Recognizing a loop-rich surface on a bacterial SRPBCC domain

A surface that mixes exposed backbone, hydrophobic side chains and charged groups poses a problem for any partner: it must cover the greasy parts while replacing the water it strips from the polar ones. The target here, a bacterial SRPBCC domain-containing protein, presents such a site across several loops and an adjoining helix. The partner is an 86-residue minibinder. All structures and binding effects described here are computed, and none is measured.

Target sequence: MEMTTDTHQVLSEVGRFRIDYEVFINAPVERTFRALVEEPHLYWTHTWSENPHSIILEPRIGGRFFEQFDESGNGVLYGTVEMILPPYRLRYSGNVGMLKAVHFIFDLELEEKDGGTLLREVTLAAGDVSQKMIANMLAGSAEVYEGKLKALLEGGQA

Starting binder: SEELRELKERLIEHAAKQKDFRLYGNLDDGADVDNPYDIKDLHDFLRVRQEYRREDTPPEAVELIDRILEIIQEEFLDDNDRLRDR

The predicted pose of the binder on its target:
Amino acid sequence: MEMTTDTHQVLSEVGRFRIDYEVFINAPVERTFRALVEEPHLYWTHTWSENPHSIILEPRIGGRFFEQFDESGNGVLYGTVEMILPPYRLRYSGNVGMLKAVHFIFDLELEEKDGGTLLREVTLAAGDVSQKMIANMLAGSAEVYEGKLKALLEGGQA
Amino acid sequence: SEELRELKERLIEHAAKQKDFRLYGNLDDGADVDNPYDIKDLHDFLRVRQEYRREDTPPEAVELIDRILEIIQEEFLDDNDRLRDR
Repeated sequence: MEMTTDTHQVLSEVGRFRIDYEVFINAPVERTFRALVEEPHLYWTHTWSENPHSIILEPRIGGRFFEQFDESGNGVLYGTVEMILPPYRLRYSGNVGMLKAVHFIFDLELEEKDGGTLLREVTLAAGDVSQKMIANMLAGSAEVYEGKLKALLEGGQA
Repeated sequence: SEELRELKERLIEHAAKQKDFRLYGNLDDGADVDNPYDIKDLHDFLRVRQEYRREDTPPEAVELIDRILEIIQEEFLDDNDRLRDR
């Protein structure tokens, strides 16, 4: 059947995926949550700039999670805080600086376990997704939480 | 072009070695150099990487980024950094 009124309209499919990630961090839950929301500059490495002026998460509903490139205030928004219940829950959503039309929800839950913290992250995605994106996102979570946040909290002897 | 594709692959290898997941992801999955609309986004991203790089960035990576940006400007963008018509 021919569409006679709109030959320039493009219809495309939206993909979806879910990633479940977890890591144990041998630090108290309150300390872990404080680092997570107050110290992203110490563990977050998925940046546009190699040398960002700042990486900030505003720990309140509607708060921004973002990078500033320099003193001008220019930067990139990673996401917006949708729900926060210290020291256990943080949910934020956005594009995290990817070059695709994709939206993510990151839902983090911290659980007290054996004097430390079990950090769980559920990543939900919708949009222009791919299998490469799934693999890249999982590796990225491992780098920032297991590679950086865990090392910060355990190696810093806090 | 063939040169652009080759340089992109070399930069992907650098990103993987350095565990630079944003650079890796935006090169490997985020932008297709055969898609002109992806080219502008890649140009924006790499310009930020060029302008705000660390002093210890390996010279090889600096040269790759600089050359990629130069090719994108010459082949795909006009004097106002907008995509040329195809």

The first step, K19Q+F21M+R53E+R54A, is predicted to bind more weakly. On the binder's second helix, Met21 meets the same target residues as Phe21 (His46, Ala139 and Glu143), but a flexible chain may fit them less well than a ring. The loop changes leave their own contacts intact, while binder Asn26 and Tyr52 lose hydrogen bonds to the backbone of target Leu99 and Glu50, respectively. The starting design is kept.

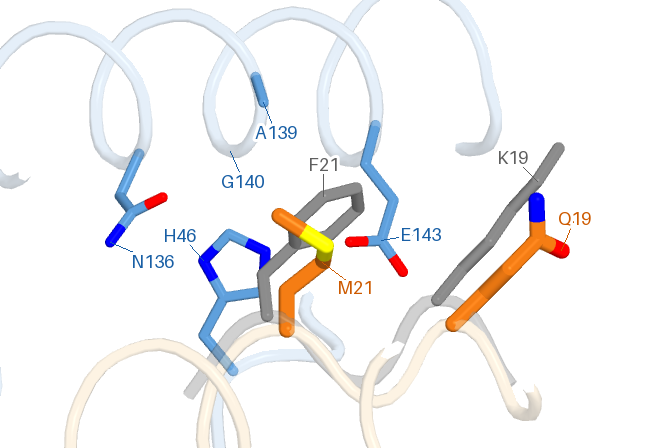
F21M+K19Q near target His46, Ala139 and Glu143, with old side chains gray, new ones orange and target residues blue. Throughout, dashed lines are the polar contacts of just the one model drawn; the text counts only contacts that most of the models share.

With G25K+G30K+D44Q+R53K, predicted binding is far weaker, and no reliable complex emerges. All four original residues only graze the target. The glycines lie beside target Asn136, Leu99 and Lys100, where lysines might bring crowding or repulsion, but the old contacts do not settle the cause.

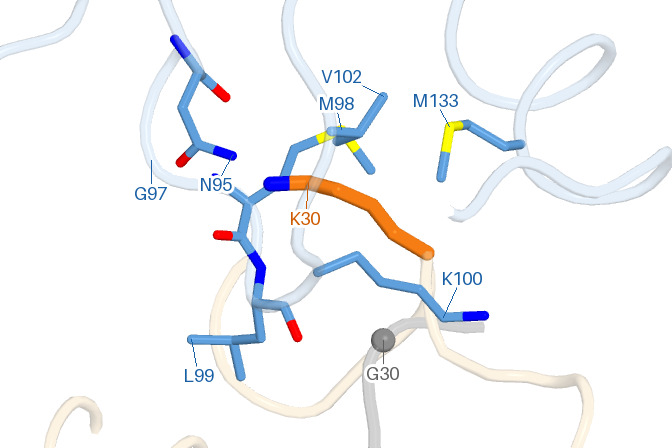
G30K laid onto the earlier pose, near target Leu99 and Lys100.

Next, R22M+L69I is predicted to bind much worse, with no dependable placement on the target. Binder Arg22, on the second helix, lies against target His46, Thr47 and Gly97 and hydrogen-bonds to the backbone of Val96. Methionine cannot make that bond, a likelier cause than the change at binder Leu69, which has no lasting target contact.

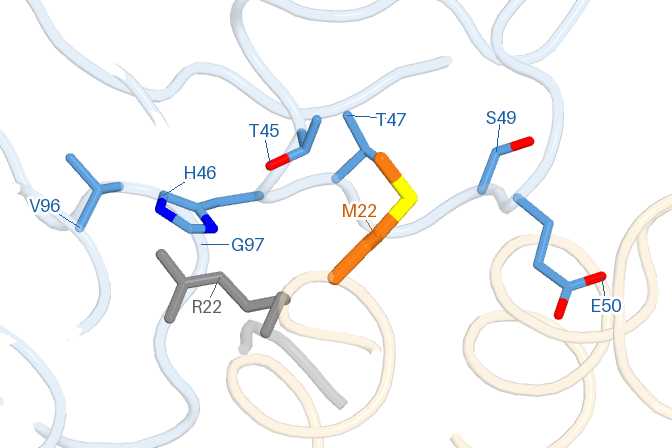
R22M laid onto the earlier pose, near target His46, Thr47 and Val96.

The pair F21H+N26V is predicted to bind far more weakly, and its position is uncertain. Binder Asn26 hydrogen-bonds to the backbone of target Gly97 and Leu99, which a valine side chain cannot do, and histidine puts a smaller, more polar ring at position 21. Either could contribute.

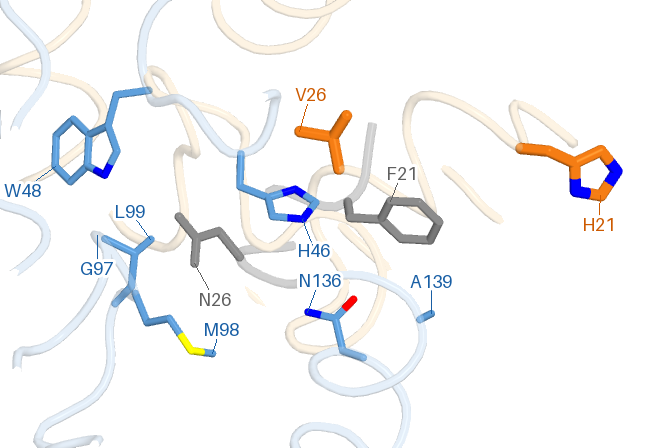
F21H+N26V laid onto the earlier pose, near target His46, Gly97 and Leu99.

For N26D+R49K+Y52F+R53Q, the prediction is much worse binding, without a well-defined complex. On the binder's third helix, Arg49 bonds to the backbone of target Thr47 and Trp48, and Tyr52 to target Asp70. The changes look conservative, yet they remove the amide of Asn26, the guanidinium of Arg49 and the hydroxyl of Tyr52, so lost hydrogen-bond donors are a plausible explanation.

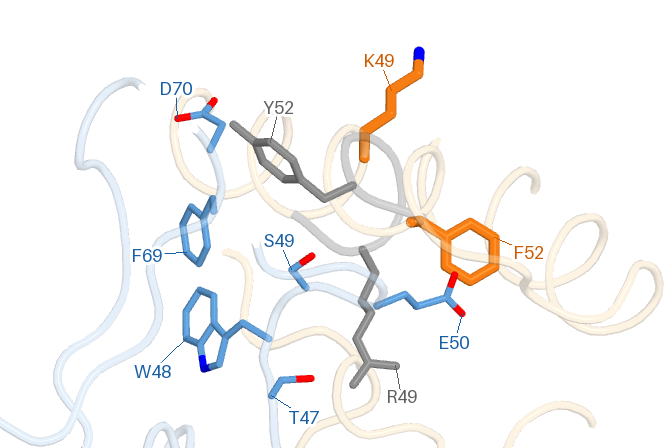
Y52F+R49K laid onto the earlier pose, near target Thr47, Trp48, Phe69 and Asp70.

R49F+R53V is predicted to bind far worse and finds no convincing orientation. Phenylalanine offers bulk at binder position 49 but no donor for the backbone of target Thr47 and Trp48. Since binder Arg53 hardly reaches the target, suspicion falls mainly on the loss of Arg49.

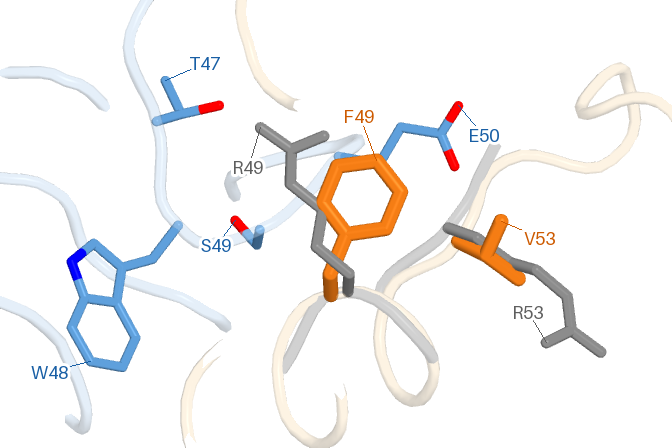
R49F+R53V beside target Thr47, Trp48, Ser49 and Glu50.

Under D29N+D44N, the design is predicted to bind much more weakly and cannot be placed reliably. Binder Asp29, in a loop, hydrogen-bonds to target Lys100 and Ser130 and rests against Lys132, whereas binder Asp44 only brushes target Trp48. Removing negative charge near the lysines may matter, although the contacts do not explain so large an effect.

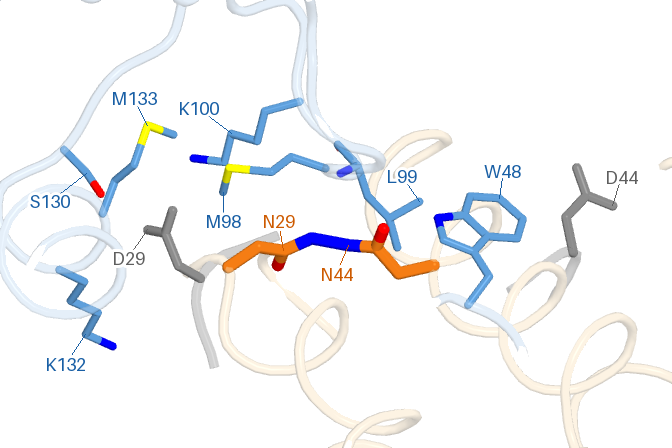
D29N+D44N laid onto the earlier pose, near target Trp48, Lys100, Ser130 and Lys132.

The step K19Y+Y24T+R49Y+T57N gives far weaker predicted binding and no trustworthy complex. Binder Lys19 and Tyr24 have little contact to lose, while Thr57 bonds to target Glu50. A ring again replaces binder Arg49, which is consistent with a need for arginine there, though the accompanying changes prevent a firm assignment.

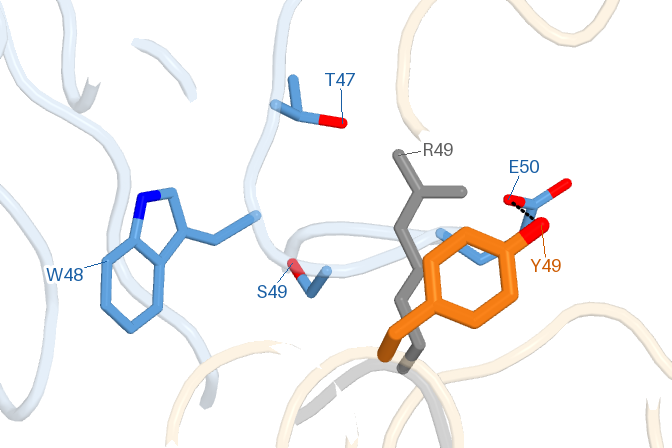
R49Y beside target Thr47, Trp48, Ser49 and Glu50.

G25R+D29E+D41G+R53K is predicted to bind about as well as the starting design, which remains the best design so far. Binder Arg25 now hydrogen-bonds to target His46 and lies along Asn136 and Met137, and binder Asp38 gains a salt bridge to target Lys100. In exchange, binder Glu29 gives up the bonds to target Lys100 and Ser130, Gly41 nearly loses touch with target Leu99, and binder Asn26 and Tyr52 shed hydrogen bonds. Gains and losses appear to cancel.

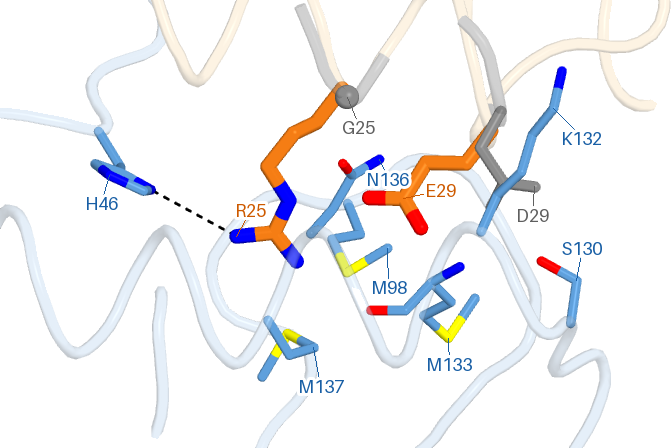
D29E+G25R among target His46, Lys132, Met133, Asn136 and Met137.

With R22H+D28S+D44N+R54F, the design is predicted to bind far worse. Binder His22 keeps arginine's neighbors, but its hydrogen bond moves from the backbone of target Val96 to that of Gly97. Binder Ser28 loses the salt bridge to target Lys132, and Phe54 adds contact with target Asn51. The shorter reach at position 22 and the missing ion pair are both plausible costs.

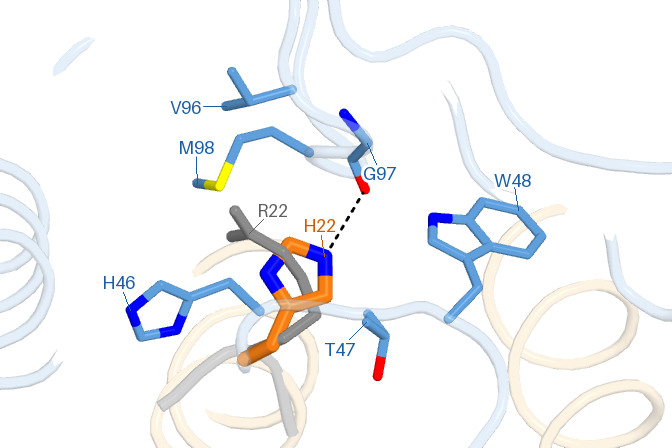
R22H near target His46, Thr47, Val96 and Gly97.

G25N+D28E+D41A+R53A is predicted to bind more tightly and becomes the best design so far. From the second helix, binder Asn25 and Glu28 both hydrogen-bond to target Asn136, whose amide can donate and accept, and the longer glutamate retains the salt bridge to target Lys132. Binder Ala41 keeps the contact with target Leu99 without holding a charge against it, while Ala53 stays peripheral. These features seem to outweigh hydrogen bonds lost by binder Asn26 and Tyr52, though no single change can take the credit.

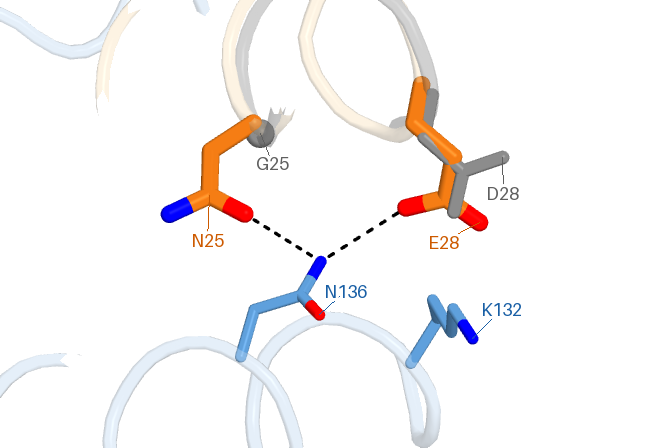
D28E+G25N beside target Lys132 and Asn136.

Made on this new design, R22F+E28R+D29E+A53L is predicted to bind much more weakly. Binder Phe22 lies against the target loops but cannot bond to their backbone at Val96, and binder Asn26 loses its bond to target Gly97. Arg28 replaces the salt bridge to target Lys132 with a like charge and releases target Asn136, while Glu29 drops the bonds to target Lys100 and Ser130. A new salt bridge between binder Arg49 and target Glu50 evidently does not compensate.

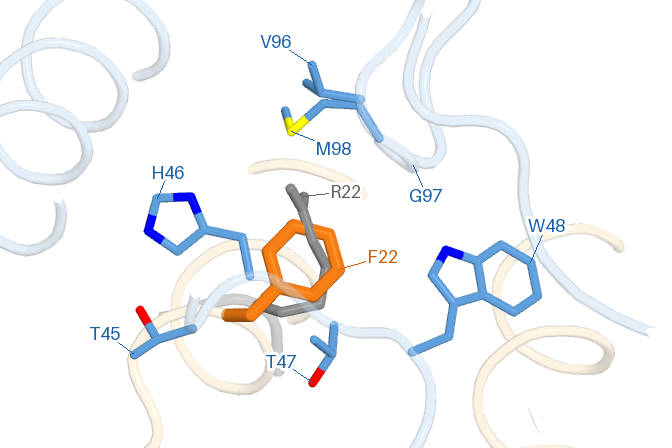
R22F near target His46, Thr47, Trp48 and Gly97.

For F45Y+A53E, predicted binding is far worse, and the binder shifts on the target. Its Tyr45, on the third helix, still meets target Trp48 and Leu99, and Glu53 gains a bond to the backbone of target Glu50. However, binder Phe21 and Arg22 leave target His46, and Arg22 and Asn26 form bonds to target Thr47. A hydroxyl in a hydrophobic contact, or the pull of the new loop bond, may cause the displacement.

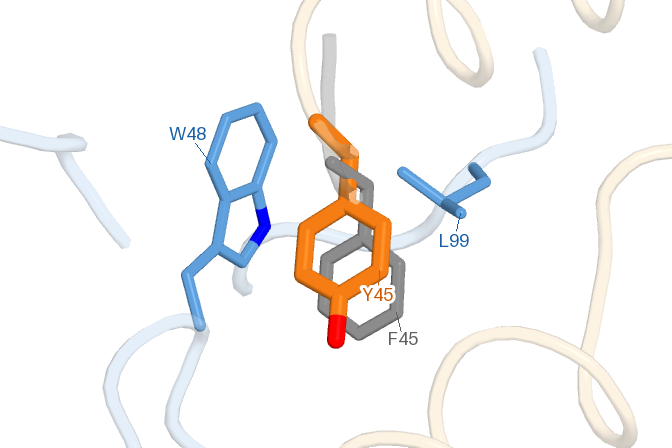
F45Y beside target Trp48 and Leu99.

The pair F21Y+Y24L is predicted to bind better, and both changes are carried forward. Binder Tyr21 retains the ring's contacts with target His46, Ala139 and Glu143 and extends to Gly140. Leu24 settles against target Asn136, which the larger tyrosine only skimmed. Nearby, binder Arg22 and Asn25 gain contact with target Val96 and Met98, respectively, and binder Asn26 regains its bond to target Leu99. Together the changes seem to seat the second helix more closely.

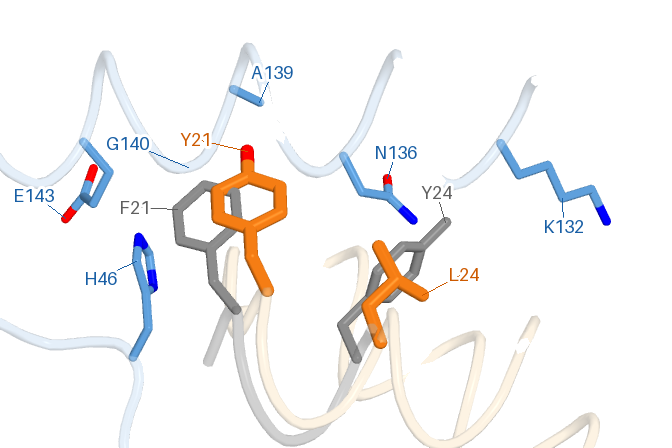
F21Y+Y24L among target His46, Asn136, Ala139, Gly140 and Glu143.

Next, L24N+N26T+V48W+Y52H is predicted to bind far more weakly than the best design so far, with no credible bound arrangement. Threonine may be too short to reach the target backbone as binder Asn26 does. Binder Val48 fits against target Trp48, Ser49 and Phe69, where tryptophan could be too bulky. The contacts of binder Leu24 with target Asn136 and of binder Tyr52 with target Asp70 are also at risk.

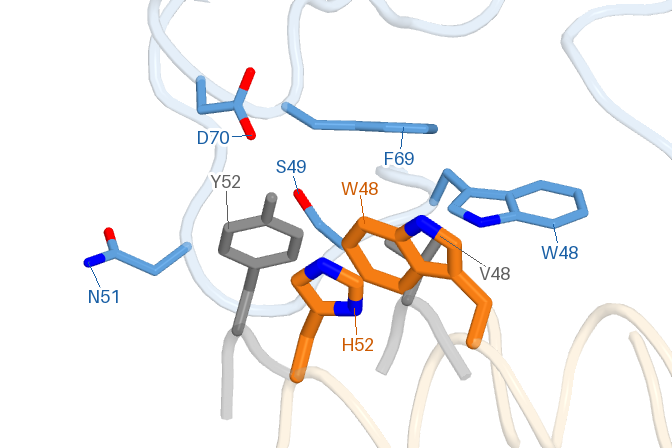
V48W+Y52H near target Trp48, Ser49, Phe69 and Asp70.

R22H+L42E yields much worse predicted binding. Binder His22 bonds to the backbone of target Val96 and Gly97 but no longer covers Thr47 and Trp48, suggesting that hydrogen bonding alone does not replace arginine. On the third helix, Glu42 largely abandons the hydrophobic contact that leucine makes with target Leu99, so the cost may be shared.

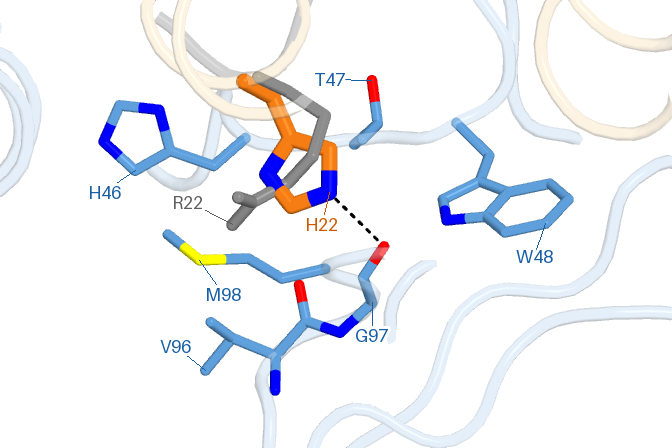
R22H near target His46, Trp48, Val96 and Gly97.

With D29Y+D44N+F45L+R54Y, the design is predicted to bind more weakly. Binder Tyr29 trades hydrogen bonds to target Lys100 and Ser130 for packing against Ser130 and Met133. Binder Leu45 keeps phenylalanine's partners, but neighboring Asn44 and Leu42 loosen from target Trp48 and Leu99, respectively. An added bond from binder Tyr54 to the backbone of target Glu50 appears insufficient to offset this.

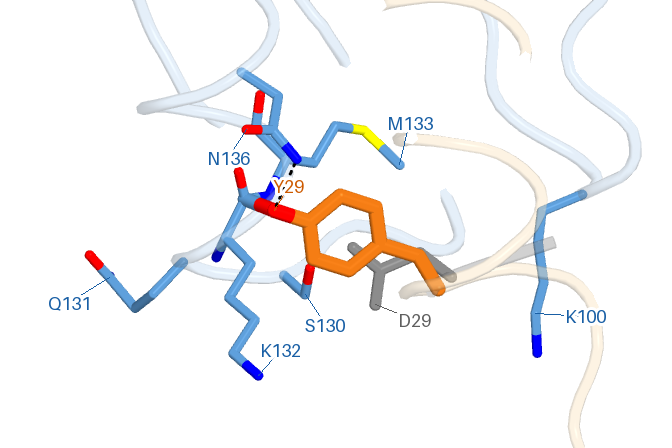
D29Y near target Lys100, Ser130 and Met133.

The best design overall carries F21Y+Y24L+G25N+D28E+D41A+R53A. It is predicted to bind more tightly than the starting design, and its interface is modelled with confidence.

Final binder: SEELRELKERLIEHAAKQKDYRLLNNLEDGADVDNPYDIKALHDFLRVRQEYAREDTPPEAVELIDRILEIIQEEFLDDNDRLRDR

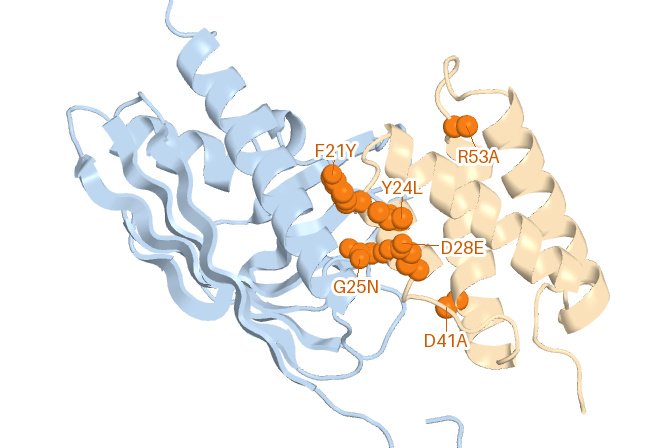
The final complex, with the target pale blue, the binder pale orange and side chains that differ from the start as orange spheres.

The predictions favor a binder that offers hydrogen-bond donors to the target's exposed loop backbone: arginine at 22 for target Val96, asparagine at 26 for target Gly97 and Leu99, and arginine at 49 for target Thr47 and Trp48. Every design that replaces one of these is predicted to bind far worse, though each also carries other changes. Along the target helix, the favored binder has tyrosine at 21, with leucine at 24, asparagine at 25 and glutamate at 28 gathered around target Asn136 and Lys132. Aspartate suits binder position 29, although glutamate is tolerated in one combination.

On the binder's third helix, the predictions favor nonpolar Ala41, Leu42, Phe45 and Val48 against target Leu99, Trp48 and Phe69, with binder Tyr52 reaching target Asp70. As far as combined changes allow a judgment, they argue against adding polarity or much bulk to this hydrophobic face, placing positive charge at binder position 28, and trading backbone-binding side chains for ones that merely fill the space.